The target is Gar1, a protein of the H/ACA RNA-protein complex, from a Candidatus Helarchaeota archaeon. Its binding site consists mostly of beta strands and their connecting loops.

Target sequence, possibly one domain of the protein: MRRINKVLHVSNQKHLIVRVAPNQINVLKIGQTVVTENLTKLGRIFDIFGPVNHPFVSIKLNPDIMGAENLVGEMIYSFEEKKSKKRKRNS

Starting minibinder, 91 residues: MEKRYELLFAGTYETEAGRELFLLVFRLNDGRYAVLFRSADSDSNELFAILPEDEEEVEDFKDSPEQKVSFDDVDFSDEEIEELIEKLLNQ

Backbone model:
């Protein structure tokens, strides 16, 4: 489980927007599950964007999440929960 | 026309998810800057804004797009922009 950062903003599409450090970009991946400190699932990383020195990550919230604006300022975390079903994992 | 902002820069870049985003830089009436991000996809109009911390960050945003965009090609309504600026100023 990796710390991401505090939620910066909620977009009009109800995505959480978070600033991340440039050195975090290589370990954060689209599709990773995002949780609160209490391991409540919020959604999944949707996109990564922004300048190299000021990158952002967006998180698409699960439909059952209510009150997304209350998450602004809250620390969120990522981890990869999914088991690979692929037979080949070549780079 | 009484606008609370002036568009200073428009550009586009491709995100990690392969989406094309418009990045817009505005000068606000109080002298601050706002940076807006909007998906170029008509099906998922993701829209949010941030307040840069300083002018150096503004310049980094202006340097990040792959191409500049003509202001005439920017498909934001004044109502959308005003609403986002209001949300930012109430944070």
């Amino acid at each position: 489980m990796r710390r991401i950062n505090k939620v910066l903003h909620v977009s009009n599409q109800k995505h959480l927007i978070v600033r991340v450090a440039p050195n975090q970009i290589n370990v954060l991946k689209i599709g990773q599950t995002v949780v609160t400190e209490n391991l409540t699932k919020l959604g999944r990383i949707f996109d990564i964007f922004g300048p190299v020195n000021h990158p952002f990550v967006s998180i698409k919230l699960n439909p059952d999440i209510m009150g997304a604006e209350n998450l602004v300022g809250e620390m969120i975390y990522s981890f990869e929960e999914k088991k690979s079903k692929k037979r080949k994992r070549n780079s | 026309m009484e606008k609370r902002y002036e568009l200073l820069f428009a550009g586009t870049y491709e995100t990690e998810a392969g989406r094309e985003l418009f990045l817009l830089v505005f000068r606000l009436n109080d002298g601050r800057y706002a940076v807006l991000f909007r998906s170029a996809d008509s099906d998922s109009n993701e829209l949010f804004a941030i307040l840069p911390e300083d002018e150096e960050e503004v310049e980094d945003f202006k340097d990040s797009p792959e191409q500049k965009v003509s202001f005439d090609d920017v498909d934001f309504s004044d109502e959308e922009i005003e609403e986002l600026i209001e949300k930012l100023l109430n944070q």

All effects on binding described here are estimated from computed structures, and neither has been checked by experiment.

Initially, binder Tyr13, Leu21, Phe37 and Phe48 gather around target Phe49, while binder Phe61 covers target Pro51 and Phe56. Binder Thr15, Glu16, Ala17 and Arg19 meet the target strand from Phe46 to Ile48, and binder Asn45 to Leu47 hydrogen-bond to target Asn12 and His15. Every swap is in the binder. Each candidate is built on the best design so far, the current lead, and its swaps carry forward only if it becomes the lead.

## Candidate 1: positions 46 and 50

After swapping glutamate 46 to aspartate and isoleucine 50 to leucine, the binder is predicted to match the starting design in affinity. The shorter acid loses its hydrogen bond to target His15, and the leucine leaves target Phe56. Both contacts appear dispensable in this setting.

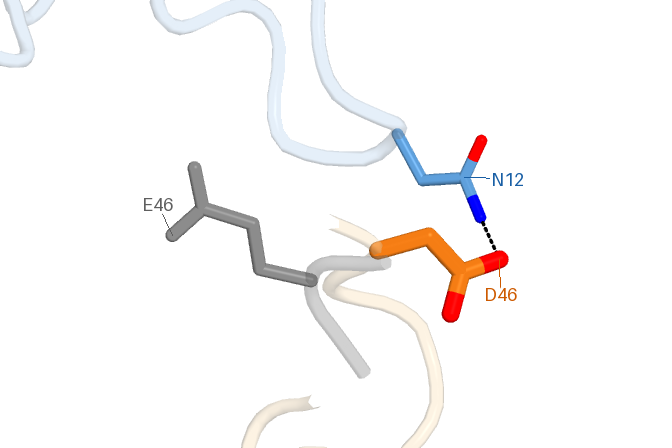
Glutamate 46 to aspartate near target Asn12, with the old binder overlaid on the new pose, the old side chain gray, the new one orange and the target blue. Dashes in these pictures mark polar contacts in a single prediction; the text goes by what most predictions agree on, which may be fewer bonds.

## Candidate 2: positions 46, 47 and 48

With glutamate 46 to aspartate, leucine 47 to lysine and phenylalanine 48 to leucine, modeled binding is on a par with the current lead. Hydrogen bonds to target Asn12 and His15 disappear. Binder Leu48 still meets target His9, Ile17 and Phe49 and adds Phe56, so hydrophobic packing may compensate.

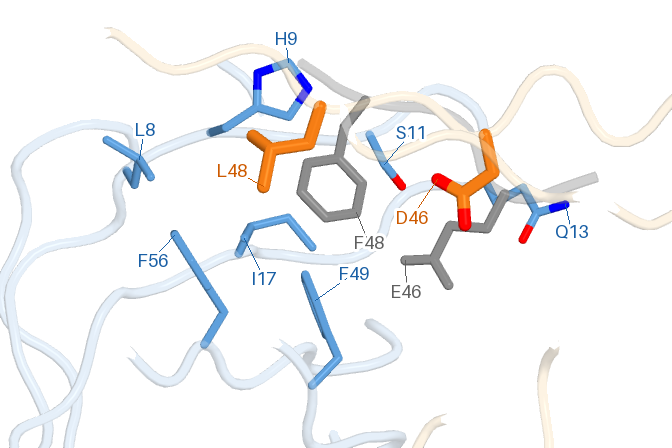
Phenylalanine 48 to leucine and glutamate 46 to aspartate, with target His9, Gln13, Ile17, Phe49 and Phe56.

## Candidate 3: positions 17 and 19

Changing alanine 17 to arginine and arginine 19 to lysine leaves predicted binding essentially unaltered. The long Arg17 reaches target Ile30 and Phe46, hydrogen-bonding to the latter's backbone. Binder Lys19, however, gives up the salt bridge to target Asp47, and the bonds to target Asn12 go too. Gains and losses plausibly cancel.

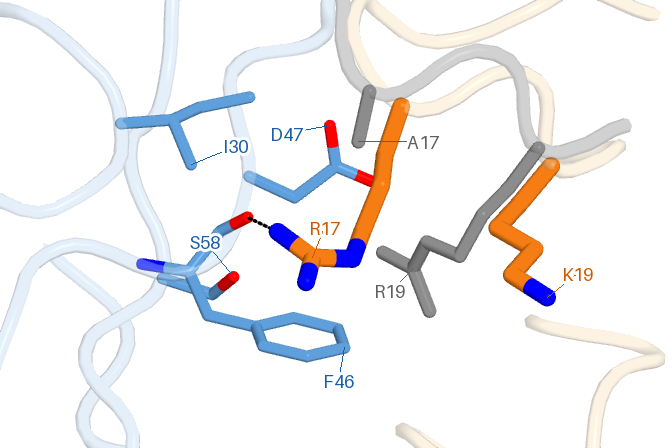
Alanine 17 to arginine and arginine 19 to lysine, beside target Ile30, Phe46 and Asp47.

## Candidate 4: positions 15, 16 and 46

For threonine 15 to histidine, glutamate 16 to leucine and glutamate 46 to asparagine, computed affinity decreases. The original residues hydrogen-bond to target Asp47, Ile48 and His15, but the variant cannot be placed reliably, so its contacts are unknown. Histidine may fit poorly where the small threonine hydroxyl meets target Asp47, though no single swap can be blamed.

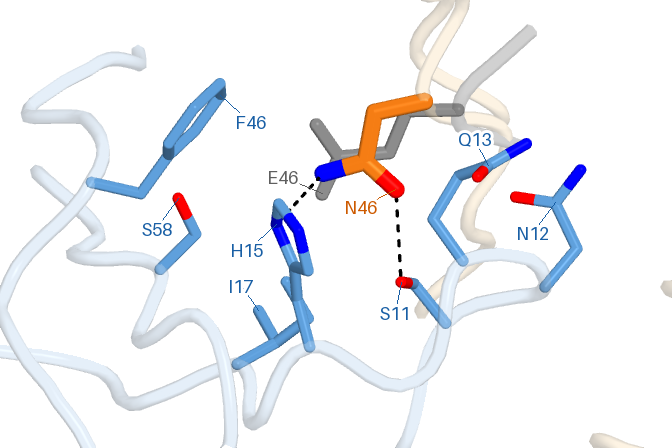
Glutamate 46 to asparagine, with target Ser11, Asn12, Gln13 and His15.

## Candidate 5: positions 13 and 91

After tyrosine 13 to phenylalanine and glutamine 91 to histidine, the expected affinity is level with the current lead. Without its hydroxyl, binder residue 13 cannot bond to the backbone of target Gly50, but the ring rests against that residue and target Phe49. The hydroxyl therefore seems unnecessary. Binder residue 91 makes no lasting contact in either form.

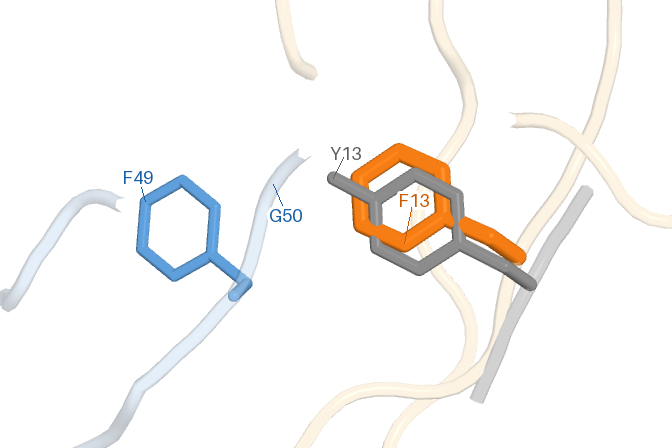
Tyrosine 13 to phenylalanine, beside target Phe49 and Gly50.

## Candidate 6: positions 37 and 46

The form with phenylalanine 37 to tyrosine and glutamate 46 to lysine is predicted to bind about as well as the current lead. Binder Tyr37 preserves the aromatic contact with target Phe49. Binder Lys46 trades target His15 for Phe46, which may offset the loss of hydrogen bonds from binder Leu47 to target Asn12.

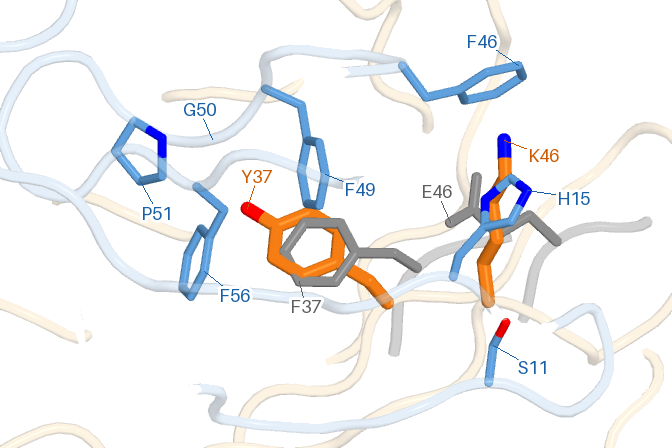
Glutamate 46 to lysine and phenylalanine 37 to tyrosine, with target His15, Phe46 and Phe49.

## Candidate 7: positions 47 and 60

Swapping leucine 47 to asparagine and aspartate 60 to histidine has little effect on modeled binding. Binder residue 47 retains a bond to target Asn12 through its backbone, which probably explains its tolerance of a polar side chain. On the first helix, His60 keeps the hydrogen bond to target His54 and adds contact with Pro51 and Asn53, without evident benefit.

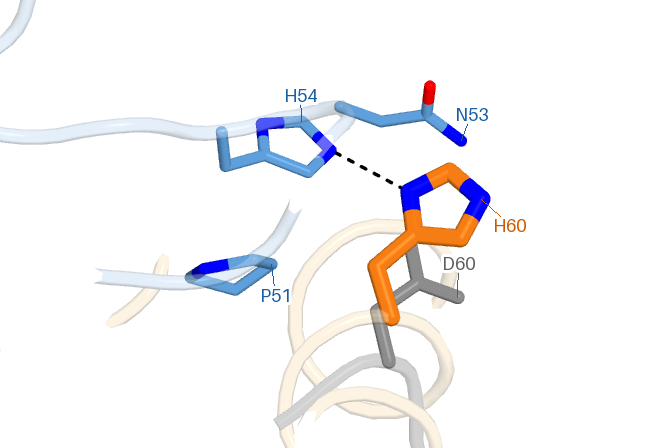
Aspartate 60 to histidine, near target Pro51, Asn53 and His54.

## Candidate 8: positions 17 and 48

With alanine 17 to leucine and phenylalanine 48 to tyrosine, predicted affinity is maintained. Binder Leu17 extends nonpolar surface to target Ile30 and Phe46, while Tyr48 preserves most of the old ring's contacts. Reduced contact with target Asp47 and Asn12 may balance the added packing.

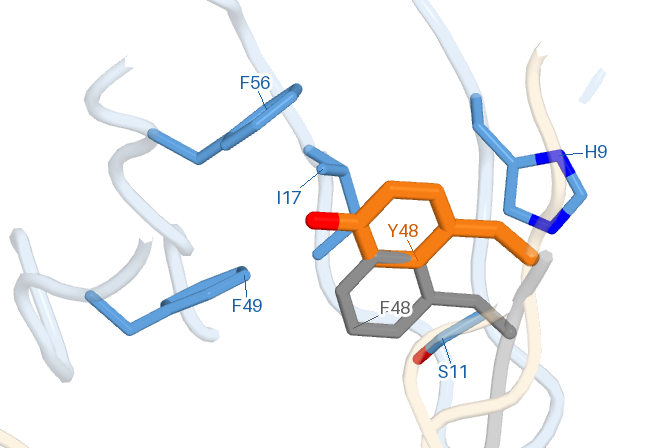
Phenylalanine 48 to tyrosine, among target His9, Ile17 and Phe49.

## Candidate 9: positions 16 and 61

After glutamate 16 to lysine and phenylalanine 61 to tryptophan, the binder shows a predicted gain in affinity and becomes the current lead. From the first helix, the larger indole spans target Phe49 and Gly50 as well as Pro51 and Phe56. Binder Lys16 keeps the backbone pairing with target Ile48 but loses touch with Ile30 and Asp47. Broader coverage of the hydrophobic patch is a likely explanation, although the swaps are not tested separately.

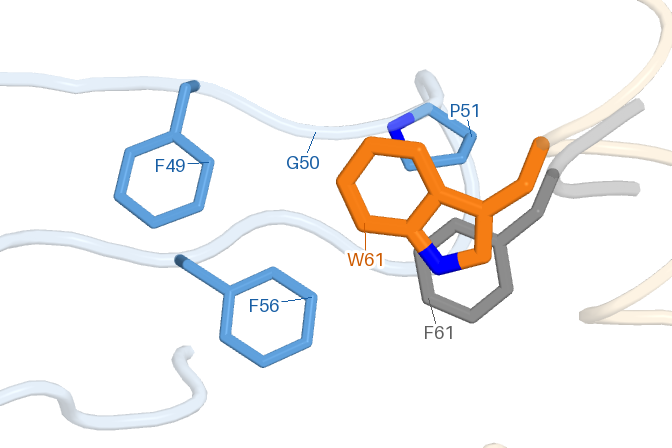
Phenylalanine 61 to tryptophan, with target Phe49, Gly50, Pro51 and Phe56.

## Candidate 10: positions 13 and 67

The form carrying tyrosine 13 to isoleucine and glutamine 67 to lysine is computed to bind better than the current lead, and both swaps are kept. On the first strand, Ile13 stays against target Phe49 but loses Gly50, again suggesting that the tyrosine's hydrogen bond is expendable. Binder Lys67 sits in a loop without a stable target partner. These contacts do not explain the gain.

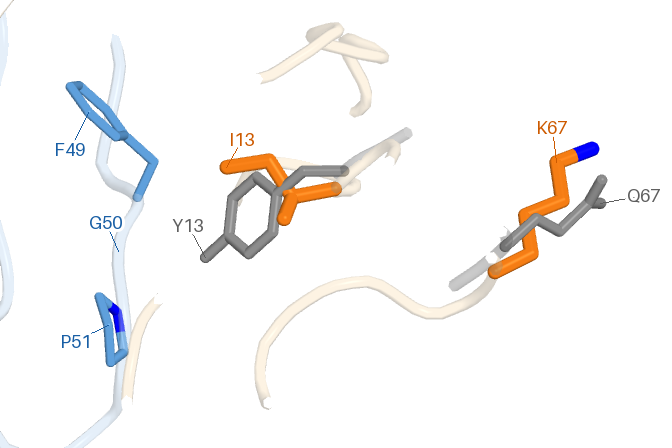
Tyrosine 13 to isoleucine and glutamine 67 to lysine, with target Phe49, Gly50 and Pro51.

## Candidate 11: positions 16, 42 and 46

Together, lysine 16 to arginine, serine 42 to proline and glutamate 46 to aspartate do not appreciably alter predicted binding. Binder Arg16 retains the backbone bond to target Ile48 and also reaches Ile25. Binder Asp46 bonds to target Ser11 and His15, as the lead's glutamate does, and Pro42 stays out of the interface. The hydrogen bonds survive, consistent with the even result.

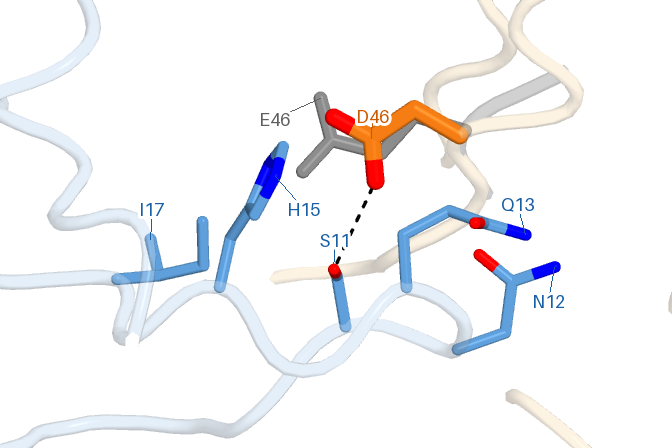
Glutamate 46 to aspartate, beside target Ser11, Gln13 and His15.

## Candidate 12: positions 17, 43 and 64

With alanine 17 to arginine, aspartate 43 to lysine and serine 64 to methionine, modeled affinity increases, and all three enter the current lead. Binder Arg17 again lies against target Ile30 and Phe46 and bonds to the Phe46 backbone, this time with binder Arg19 still present. Where serine only grazes target Pro51, the longer, nonpolar Met64 covers both it and Gly50. Binder Lys43 has no persistent contact. Either new interaction could contribute to the gain.

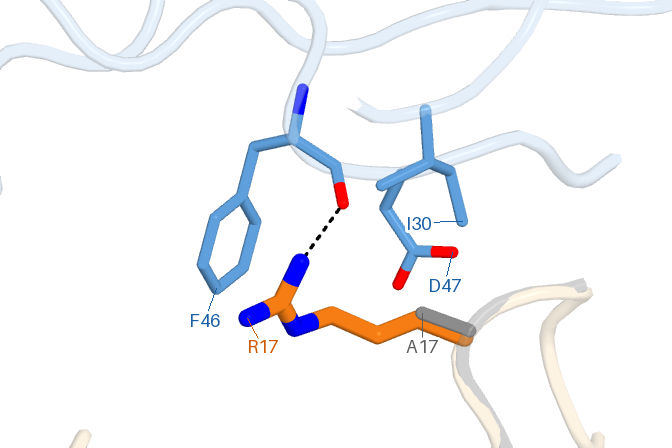
Alanine 17 to arginine, with target Ile30, Phe46 and Asp47.

## Candidate 13: positions 49, 57 and 61

After alanine 49 to leucine, glutamate 57 to leucine and tryptophan 61 to isoleucine, the binder is expected to lose affinity relative to the current lead. It shifts on the target, bringing Leu49 to target Leu8 and Leu57 to target Pro51, His54 and Phe56. The salt bridge to target Arg19 is gone, and Ile61 holds none of the tryptophan's contacts. The new aliphatic packing apparently cannot make up for these losses.

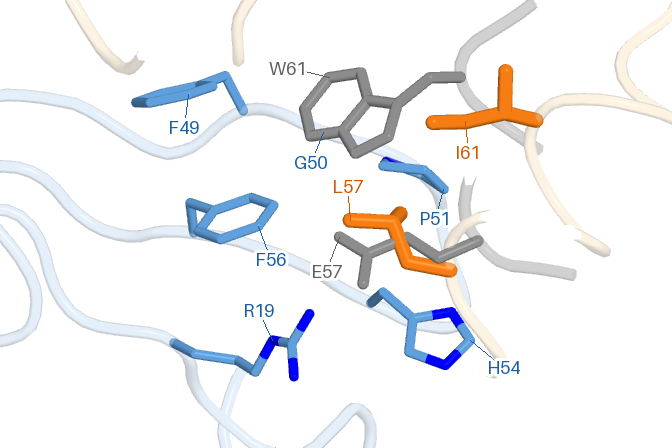
Glutamate 57 to leucine and tryptophan 61 to isoleucine, with target Arg19, Phe49, Pro51, His54 and Phe56.

## Candidate 14: positions 35, 76 and 78

The form with valine 35 to isoleucine, phenylalanine 76 to isoleucine and aspartate 78 to glutamate outperforms the current lead in predicted binding and replaces it. None of these positions consistently touches the target, before or after, so the contacts offer no explanation. An effect on the binder's own fold is possible: residue 78 lies in the second helix, and glutamate generally suits helices better than aspartate.

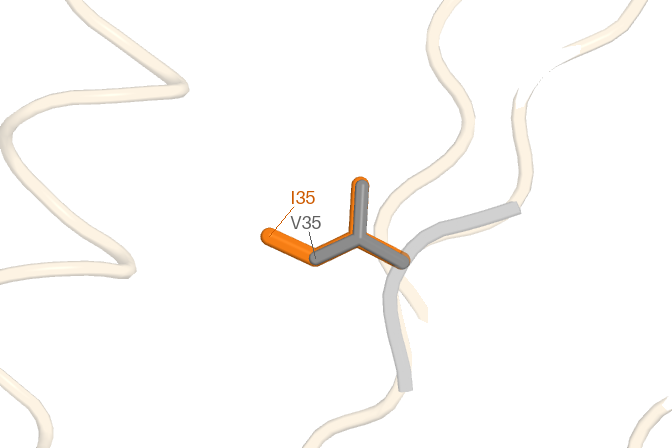
Valine 35 to isoleucine, with no target residue near enough to draw.

## Candidate 15: positions 47, 48 and 51

Changing leucine 47 to alanine, phenylalanine 48 to leucine and leucine 51 to valine reduces computed binding. Binder residues 47 and 51 keep their backbone bonds to target Asn12 and Arg19. However, Leu48 no longer reaches target Phe49, and binder Glu46 loses its bonds to target Ser11 and His15. Leu48 does reach Phe49 in candidate 2, where it is tolerated, so any cost probably depends on its surroundings.

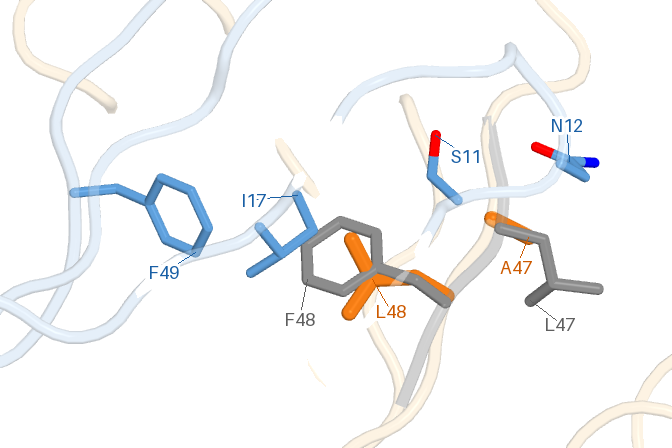
Phenylalanine 48 to leucine and leucine 47 to alanine, with target Ser11, Asn12, Ile17 and Phe49.

## Candidate 16: positions 50, 52 and 57

For isoleucine 50 to valine, proline 52 to isoleucine and glutamate 57 to alanine, predicted affinity falls. Binder Val50 still meets target Phe56, which Ile52 only brushes. Alanine cannot form the salt bridge to target Arg19, and binder Glu46 again loses its hydrogen bonds. Both candidates that remove Glu57 fare worse, suggesting that its charge matters, though removing proline could also loosen the loop.

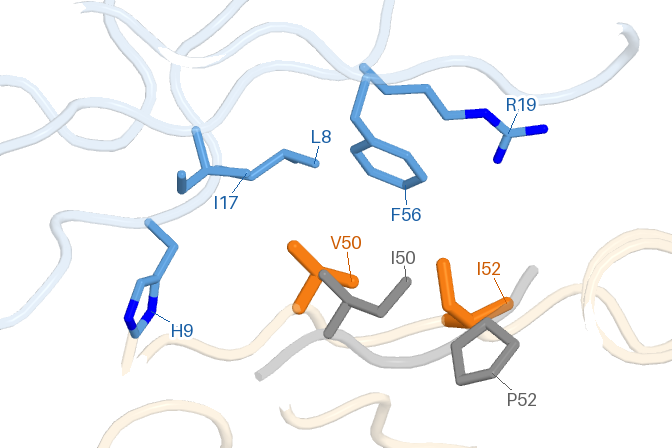
Isoleucine 50 to valine and proline 52 to isoleucine, near target Ile17, Arg19 and Phe56.

## Candidate 17: positions 23 and 27

After leucine 23 to isoleucine and arginine 27 to lysine, modeled affinity remains comparable to the current lead. Both positions lie on the binder's second strand, without sustained target contact. The swaps conserve hydrophobicity and charge respectively, which probably explains the tolerance.

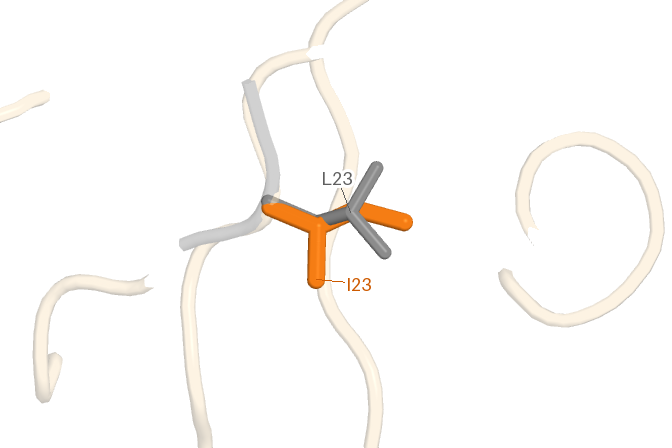
Leucine 23 to isoleucine, with no target residue within drawing range.

## Candidate 18: positions 72 and 88

The form with aspartate 72 to glycine and leucine 88 to valine is predicted to bind far worse than the current lead. The binder changes position, residue 88 on the second helix leaves target His9, and hydrogen bonds from binder Asn45 and Glu46 to target Asn12 and Ser11 break. Binder residue 72 has no regular target partner in either form, but glycine could make its loop more flexible and disturb the interface indirectly.

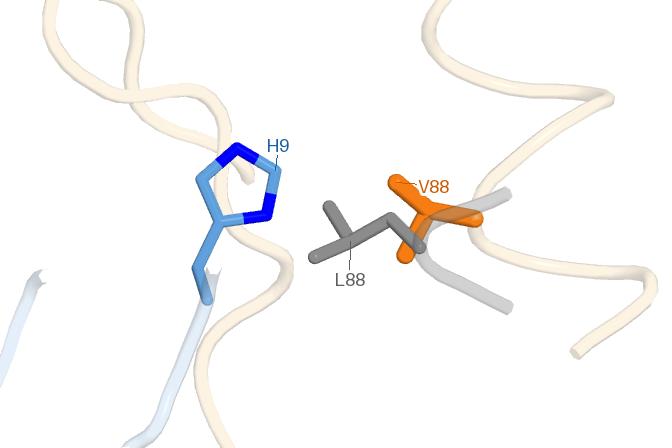
Leucine 88 to valine, with target His9.

## Candidate 19: positions 2 and 88

Swapping glutamate 2 to lysine and leucine 88 to valine leaves expected binding about the same. Here Val88 keeps the contact with target His9, and binder residue 2 remains outside the interface. Valine can thus be accommodated, which points to Gly72, alone or combined with Val88, as the likelier source of the large drop in candidate 18.

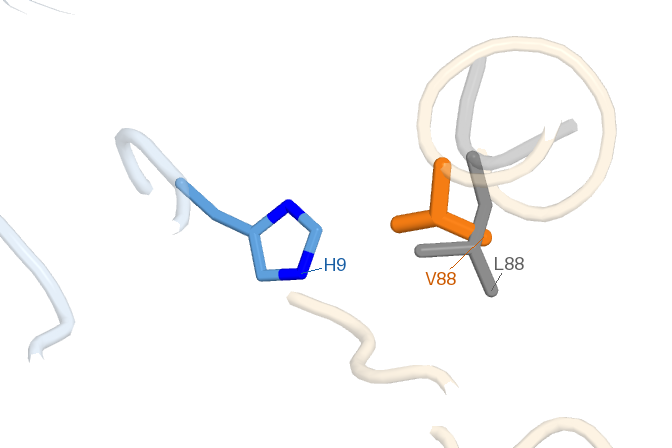
Leucine 88 to valine, beside target His9.

## The resulting design

Candidate 14 is the best overall, with predicted binding far better than the start. It accumulates Ile13, Lys16, Arg17, Ile35, Lys43, Trp61, Met64, Lys67, Ile76 and Glu78, and its interface is modeled with confidence.

Final sequence: MEKRYELLFAGTIETKRGRELFLLVFRLNDGRYAILFRSADSKSNELFAILPEDEEEVEDWKDMPEKKVSFDDVDISEEEIEELIEKLLNQ

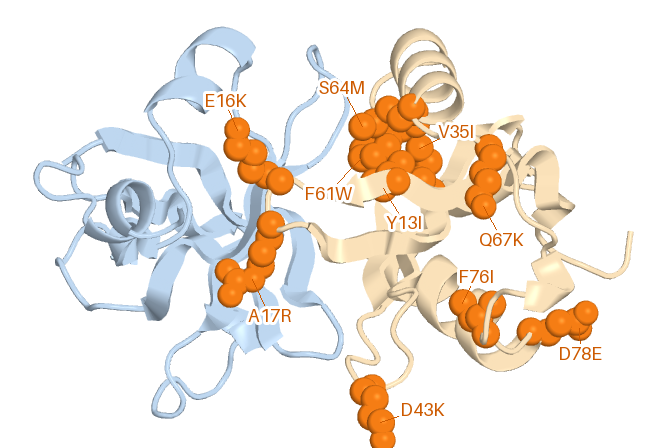
The whole final complex, with the target pale blue, the binder pale orange and side chains that differ from the start as orange spheres.

The predictions favor broad hydrophobic coverage of target Phe49, Gly50, Pro51 and Phe56. The binder supplies this with a large aromatic residue at 61, methionine at 64 and an aliphatic residue at 50, plus a ring at 48 that spans target Ile17 and Phe49. Binder position 13 needs neither a ring nor a hydroxyl.

Around this patch, they favor polar anchors. Binder Thr15, Arg17 and Arg19 surround target Asp47, while binder Glu57 pairs with target Arg19. Binder Lys87 pairs with target Glu69, though it is never varied. Binder positions 16 and 47 bond through their backbones to target Ile48 and Asn12 and accept several side chains. Binder position 46 is also permissive, with either acid able to reach target Ser11 and His15.

The changes to avoid are shrinking binder Trp61, neutralizing Glu57, introducing glycine at 72 and, less certainly, replacing Thr15 and residue 16 together or pulling residue 48 away from target Phe49. Each warning comes from combined swaps, so the role of any single residue remains an inference.